A methionine on a surface helix of the target offers its flexible, greasy side chain to the binder, with a leucine beside it and charged residues around the rim of the site. The target is the Ysc84 actin-binding domain-containing protein from Campylobacterota, and the binder is a helical miniprotein of 71 residues.

Target sequence: MTKTKFKGLLLALLVGLSTFSMAESAKELDHDANMAINKFIDDVKGGDAFLVKAKAFLVFPSIKEAGFFVGGKYGEGVLRVGRTTKGYYRITAASIGFQMGMQESSMIIAFNSDKALNAFLMSDDEWETDVDGKIAVAEWNSKEELDDIDFKDPMIAFVFDSKGLMGSFTMEGTKFERIKPD

Starting binder: SEEVVQYFEDIVEALKNGDYKRAEEVFIEFLKKHGHNFSKEKILFMVDVVLSVLGLEEFYEHFKSIVKREL

Folding the sequences together gives this model.
Amino acid sequence: MTKTKFKGLLLALLVGLSTFSMAESAKELDHDANMAINKFIDDVKGGDAFLVKAKAFLVFPSIKEAGFFVGGKYGEGVLRVGRTTKGYYRITAASIGFQMGMQESSMIIAFNSDKALNAFLMSDDEWETDVDGKIAVAEWNSKEELDDIDFKDPMIAFVFDSKGLMGSFTMEGTKFERIKPD
Amino acid sequence: SEEVVQYFEDIVEALKNGDYKRAEEVFIEFLKKHGHNFSKEKILFMVDVVLSVLGLEEFYEHFKSIVKREL
């Protein structure tokens, strides 16, 4: 392989990492968020009551995780108050040393305090975990109830409908940015 | 900043208590001290979310008129 063909291959690998991540329209995001919420409520006992109690919640219907030499997460989602979409968000994270195929998960993040919600909304360009605040990650692997979840966590995430082979989901190095889809 | 978050916490508390005059007074103070640090669009987004969380969506146009007057 000549130096020119190797440089072309390296550039194609870098571009290829970004090409599986396609931006969705606002209409598509709203639809996909509704499907993800329905899946959450169907699979998680008490999930509907939990979402009603939340001040607001983010829904990311599809967070794609991919990596061969450099790993990353990417997804787009909606901010909901009740059933109403108020805004749209991107989730990103980057890491080095992942050697994995592709994985896809859904995620809901509930805001349980006005302070946490207001701080999230007022963040300048982006909100980053463990810099601007903390997100507790709920664990659930069964159809058992959520009745005893501690609602004192200002922000709590549920990861569900996972496809692929991944270990535990981590919020480390995760960033959120408000977007304006087409 | 924590000061900006405190303004919105005070606005939320006043609205929860039905003290709409105080909520407006605190909001005007926020706009005077910090309003030029944010786009009008960002401020109206915050107002929209805050009012929706409280079930007070009918007050949105009033707060929007305050933003237009003060900024």

All structures and outcomes here are computed predictions, and real binding may differ.

At the start, binder helix 1 lies against the target helix carrying M122, while binder helix 3 reaches across target L121 to the strands bearing V81, K86 and R178. Each mutant is made from, and compared with, the best binder so far, called the template.

## Mutant 1: V4S and F38Y

In simulations of the complex, the V4S/F38Y variant is predicted to bind more favorably than the starting design. Binder position 4 in helix 1 and position 38 in a loop both touch target M122, before and after. Each gains a hydroxyl, and tyrosine keeps an aromatic ring against the methionine. Binder E9 also gains a hydrogen bond to target N118. Neither substitution can be credited alone, and both enter the template.

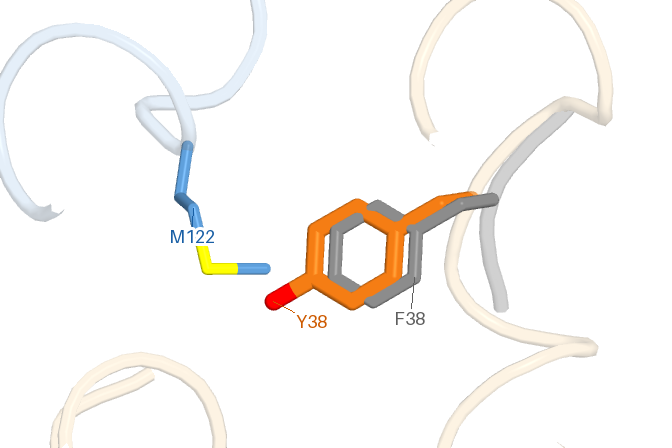
F38Y beside target M122, with the old side chain gray, the new one orange and the target blue. Here and below, any dashes link polar atoms that lie close in one sampled model; the text goes by what most predictions agree on, which may be fewer bonds.

## Mutant 2: F30V and F45D

The F30V/F45D form is predicted to grip the target far less tightly. In the template, F30 in helix 2 touches target M122, and F45 in helix 3 rests against target L121 and R178. The mutant cannot be placed reliably. Aspartate might seem a good partner for arginine, but losing both rings probably costs too much hydrophobic surface.

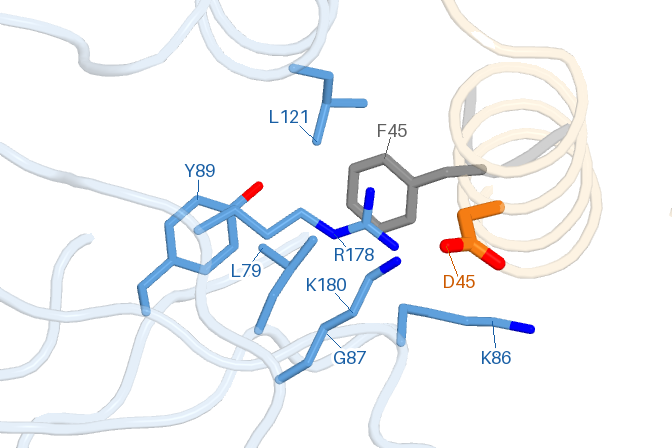
F45D overlaid on the template's pose, near target K86, Y89, L121 and R178.

## Mutant 3: K42L and M46L

The K42L/M46L mutant looks like a step backward in the prediction. In helix 3, binder K42 hydrogen-bonds to the backbone of target L121 and S123. Leucine has no side-chain donor and simply leans on target D124. Binder L46 keeps methionine's contacts with target L121 and M122 but loses N118. The missing hydrogen bonds, including those of binder E9, plausibly contribute.

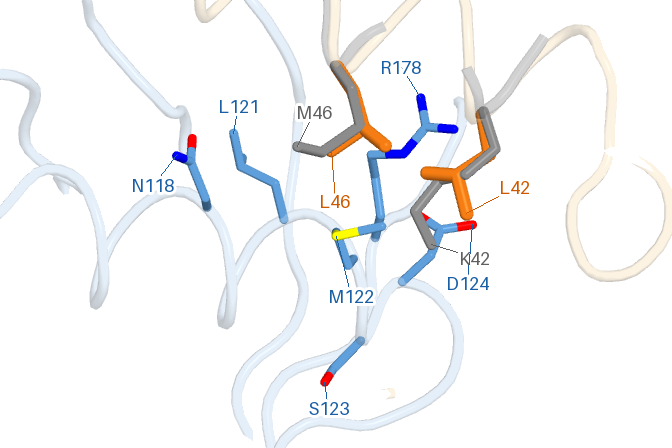
K42L and M46L with target N118, L121, M122, S123 and D124.

## Mutant 4: Y38I and S52V

By the model's reckoning, Y38I/S52V is a far weaker binder than the template. Binder Y38 originally meets target M122, and S52 in helix 3 sits against target V81. With no trustworthy placement for the mutant, we can only suspect the lost ring, the branched replacement for serine, or both.

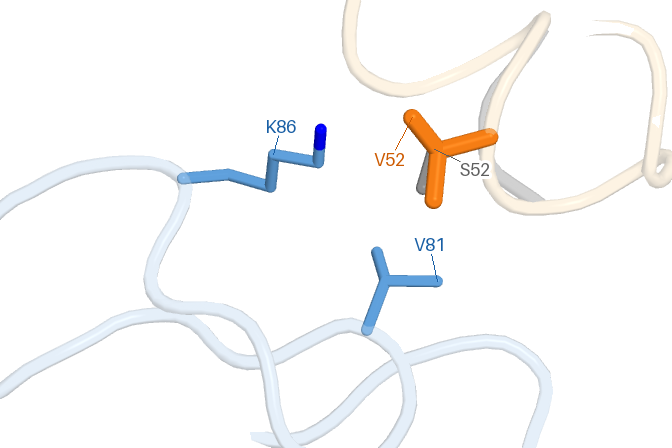
S52V overlaid on the template's pose, near target V81 and K86.

## Mutant 5: E9Y and S52I

Variant E9Y/S52I behaves as a severely compromised binder in the model. The template's E9, in helix 1, hydrogen-bonds to target N118 and the K115 backbone, while its S52 lies against target V81. Both replacements are bulkier and less polar and may fit poorly, but the complex is too uncertain to show new contacts.

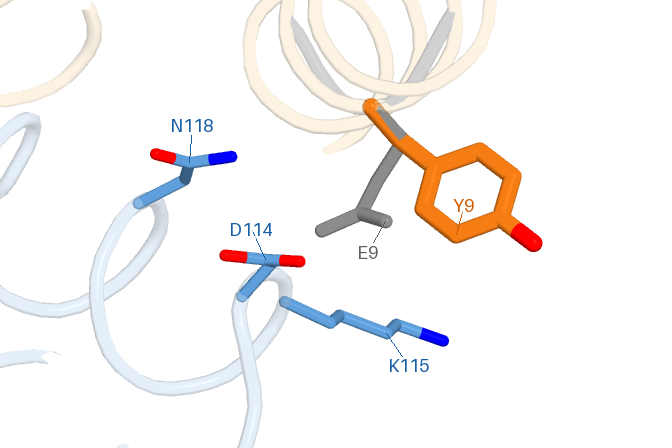
E9Y overlaid on the template's pose, near target D114, K115 and N118.

## Mutant 6: K16N and D48Y

The K16N/D48Y variant is computed to bind much less favorably than the template. Binder K16 in helix 1 forms a salt bridge with target D114, though it also sits near the like-charged target K55. Asparagine makes no lasting contact. In helix 3, binder Y48 still touches target K86 but cannot replace aspartate's salt bridge. Lost charge pairing is the likely cost.

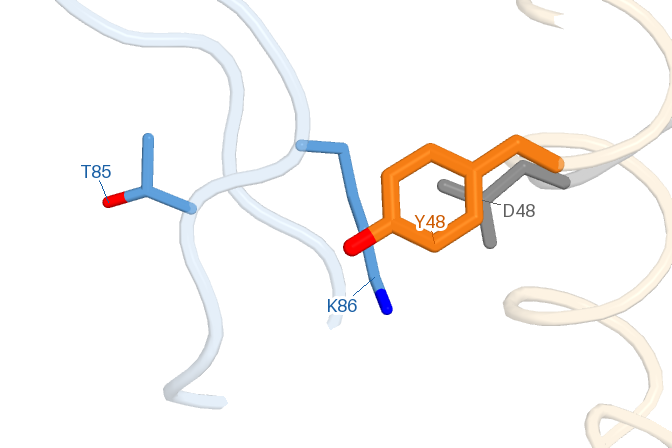
D48Y beside target T85 and K86.

## Mutant 7: V53N

The V53N form is expected to grip the target about as tightly as the template. Binder V53 in helix 3 touches target K55 and V81. Asparagine gives up V81 and adds a hydrogen bond to the K55 backbone, while binder E9 loses its hydrogen bonds. Gains and losses seem to cancel, and the template keeps valine.

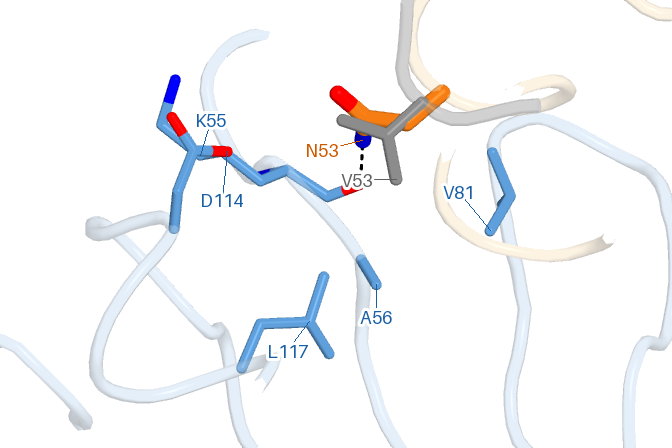
V53N among target K55, V81, D114 and L117.

## Mutant 8: F8Q

Frankly, the modelled F8Q mutant looks like a large step backward. Binder F8 in helix 1 lies against target M122, and with glutamine there the model finds no dependable arrangement. This substitution comes alone, so the loss belongs to it. Aromatic rings pair well with methionine, and a polar amide is probably a poor stand-in.

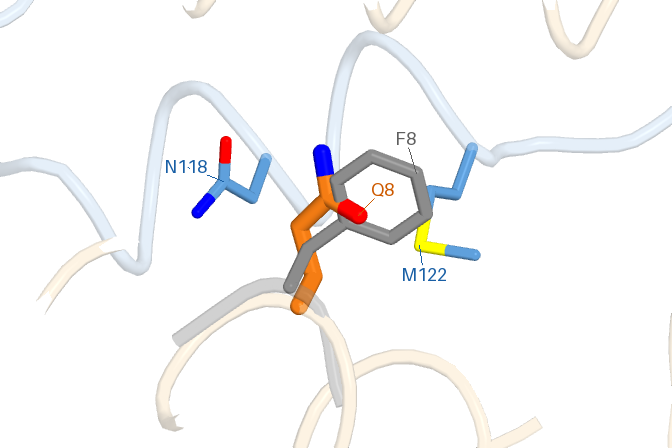
F8Q beside target N118 and M122.

## Mutant 9: E9H and F30L

The model rates E9H/F30L a far weaker binder than the template. Binder H9 only grazes target N118, without glutamate's hydrogen bonds, and binder L30 fails to maintain phenylalanine's contact with target M122. Either loss could account for the result.

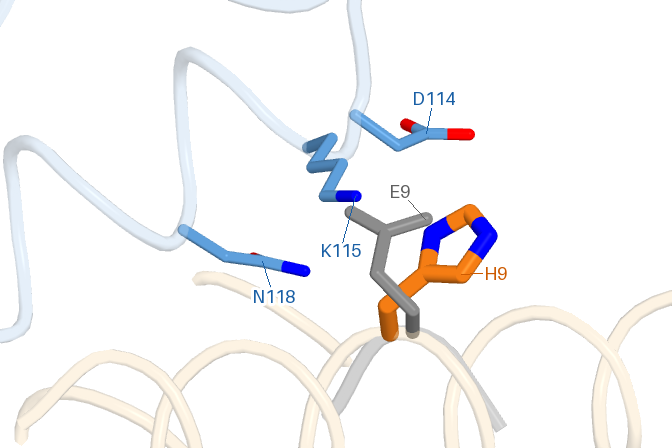
E9H near target D114, K115 and N118.

## Mutant 10: E9L and F45W

Variant E9L/F45W behaves as an improved binder in the prediction. Binder L9 trades hydrogen bonds for packing against target D114 and K115, so polarity is not essential there. Binder W45 keeps phenylalanine's contacts with target L121 and R178 and adds a hydrogen bond to the target K86 backbone. A broad ring with an NH donor seems well suited here, although the two effects cannot be separated. Both substitutions join the template.

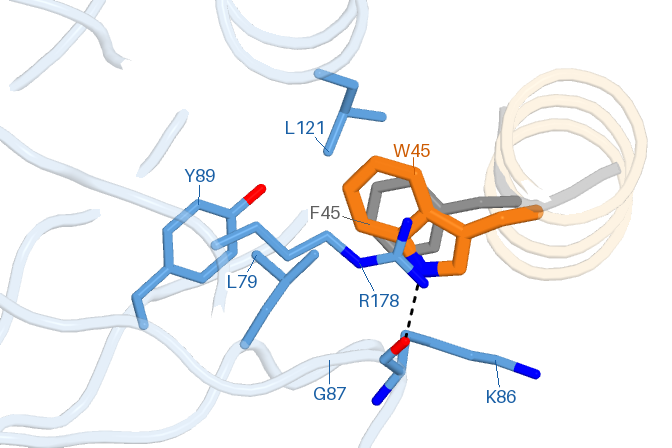
F45W among target K86, Y89, L121 and R178.

## Mutant 11: L54Q

From simulations of the complex, the L54Q variant is expected to bind more favorably than the template. Binder L54 in helix 3 has no persistent target contact, whereas glutamine hydrogen-bonds to target D114. Binder Y38 gains a hydrogen bond to the target M122 backbone, and binder S52 gains one to target K86. Meanwhile, binder K16 loses both its salt bridge with target D114 and its unfavorable closeness to target K55. The benefit may therefore extend beyond the new amide's own bond. Q54 is carried forward.

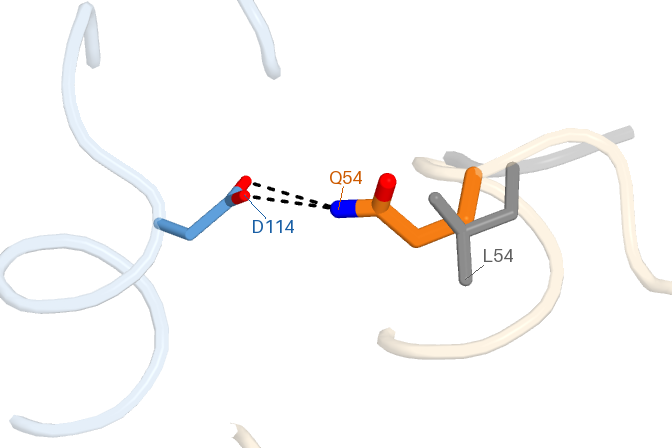
L54Q beside target D114.

## Mutant 12: H36P and W45L

The H36P/W45L form is predicted to hold the target far less tightly. Binder W45 touches target Y89, L121 and R178 and bonds to the K86 backbone, but leucine retains only R178. Binder position 36 has no regular target contact in either form, though proline could disturb helix 2 and add to the damage.

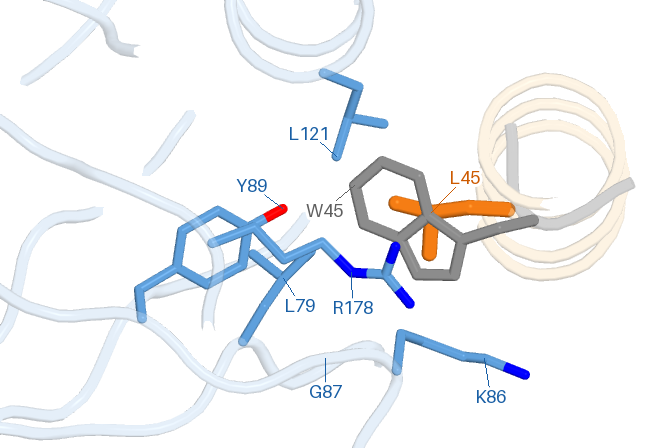
W45L among target K86, Y89, L121 and R178.

## Mutant 13: E41R and V49Q

As modelled, the E41R/V49Q mutant looks like a major setback. In helix 3, binder E41 forms salt bridges with target R178 and K180, and reversing its charge removes them. Binder V49 nestles against target K86 and L121, which glutamine only brushes. A new salt bridge from binder K42 to target D124 apparently cannot compensate.

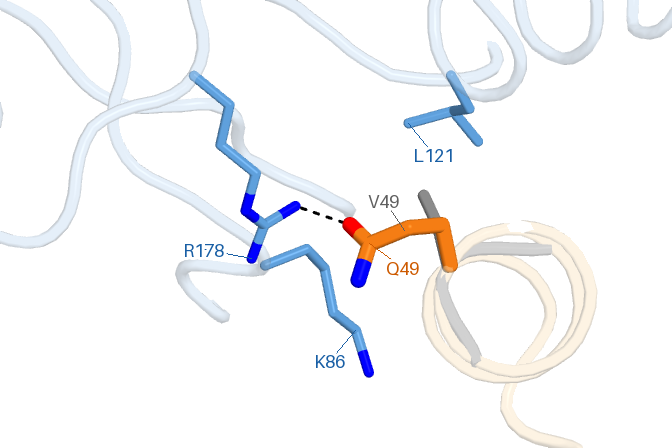
V49Q near target K86, L121 and R178, with the template overlaid on the mutant's pose.

## Mutant 14: V53I

By the model's reckoning, V53I is a much weaker binder than the template. Isoleucine touches target K55, V81 and L117 just as valine does, so the contacts do not explain the drop. The extra carbon may crowd the site, but that is conjecture.

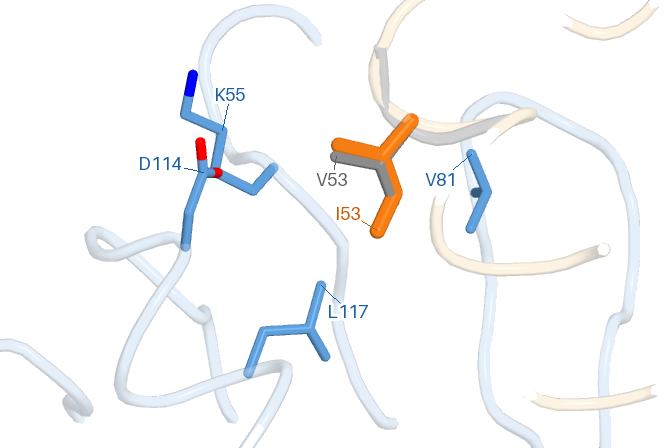
V53I among target K55, V81, D114 and L117.

## Mutant 15: S52I and H62F

Variant S52I/H62F behaves as a badly compromised binder in the model, with no reliable docking. Isoleucine cannot make binder S52's hydrogen bond to target K86, and binder H62 in helix 4 has no stable target contact to lose. Every mutant with a branched hydrophobe at position 52 fares this way, which suggests a preference for serine, though each carries a second substitution.

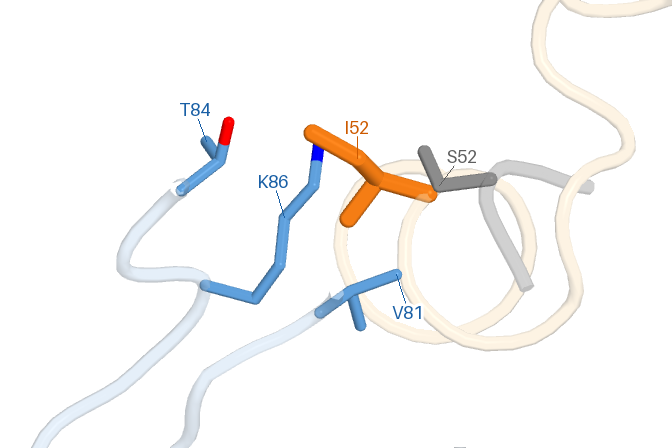
S52I overlaid on the template's pose, near target V81, T84 and K86.

## Mutant 16: Y38V and V50R

In simulations, the Y38V/V50R variant is predicted to bind far less favorably than the template. Binder V50 in helix 3 only skims the target, while arginine adds a salt bridge to target D114 and a hydrogen bond to target N118. However, binder V38 loses tyrosine's bond to the target M122 backbone, and binder K42 loses its bond to the target L121 backbone. These losses, or the cost of accommodating arginine, may outweigh the new contacts.

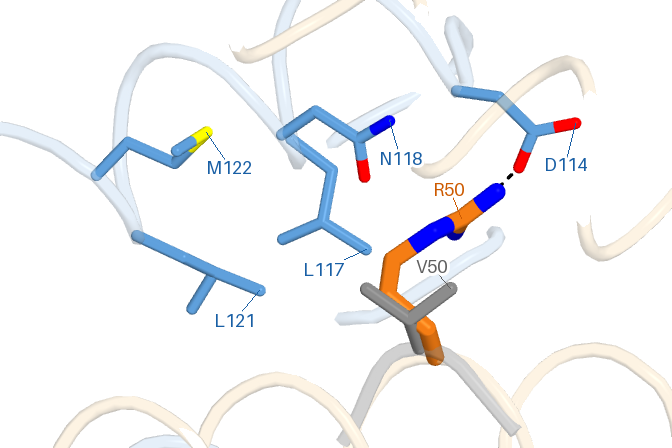
V50R among target D114, N118, L121 and M122.

## What the target wants

The best design carries V4S, E9L, F38Y, F45W and L54Q. It is predicted to bind far better than the start, with a confidently modelled interface.

Final binder: SEESVQYFLDIVEALKNGDYKRAEEVFIEFLKKHGHNYSKEKILWMVDVVLSVQGLEEFYEHFKSIVKREL

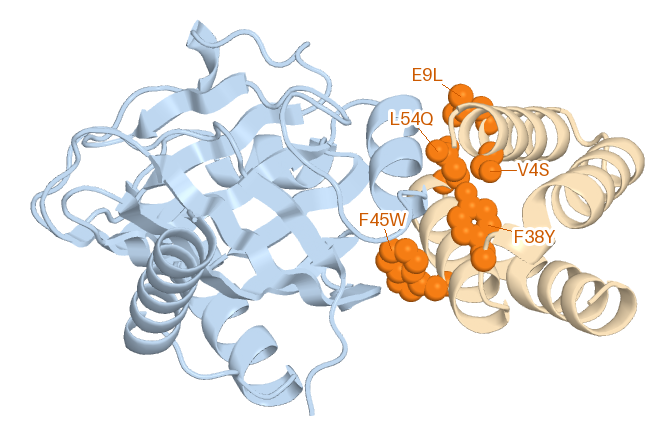
The final complex, with the target pale blue, the binder pale orange and side chains that differ from the start as orange spheres.

The predictions favor a hydrophobic center, with binder F8 and M46 against target M122, and binder W45 and V49 against target L121. Binder V5 and L9 extend the packing along the same target helix. Aromatic side chains appear preferred at binder positions 8, 38 and 45, and perhaps 30. Tyrosine at 38 and tryptophan at 45 also hydrogen-bond to the target backbone.

Around that center, the predictions favor matched polar groups: acids at binder 41 and 48 facing target R178, K180 and K86, lysine at binder 42 for the target backbone, a small serine at binder 52 for target K86, and glutamine at binder 54 for target D114.

They disfavor removing the aromatic rings, neutralizing or reversing those acids, placing branched hydrophobes at binder 52, and enlarging binder V53 to isoleucine. The evidence is most direct at positions 8, 53 and 54, where substitutions come singly. The rest is inferred from paired substitutions and modelled contacts.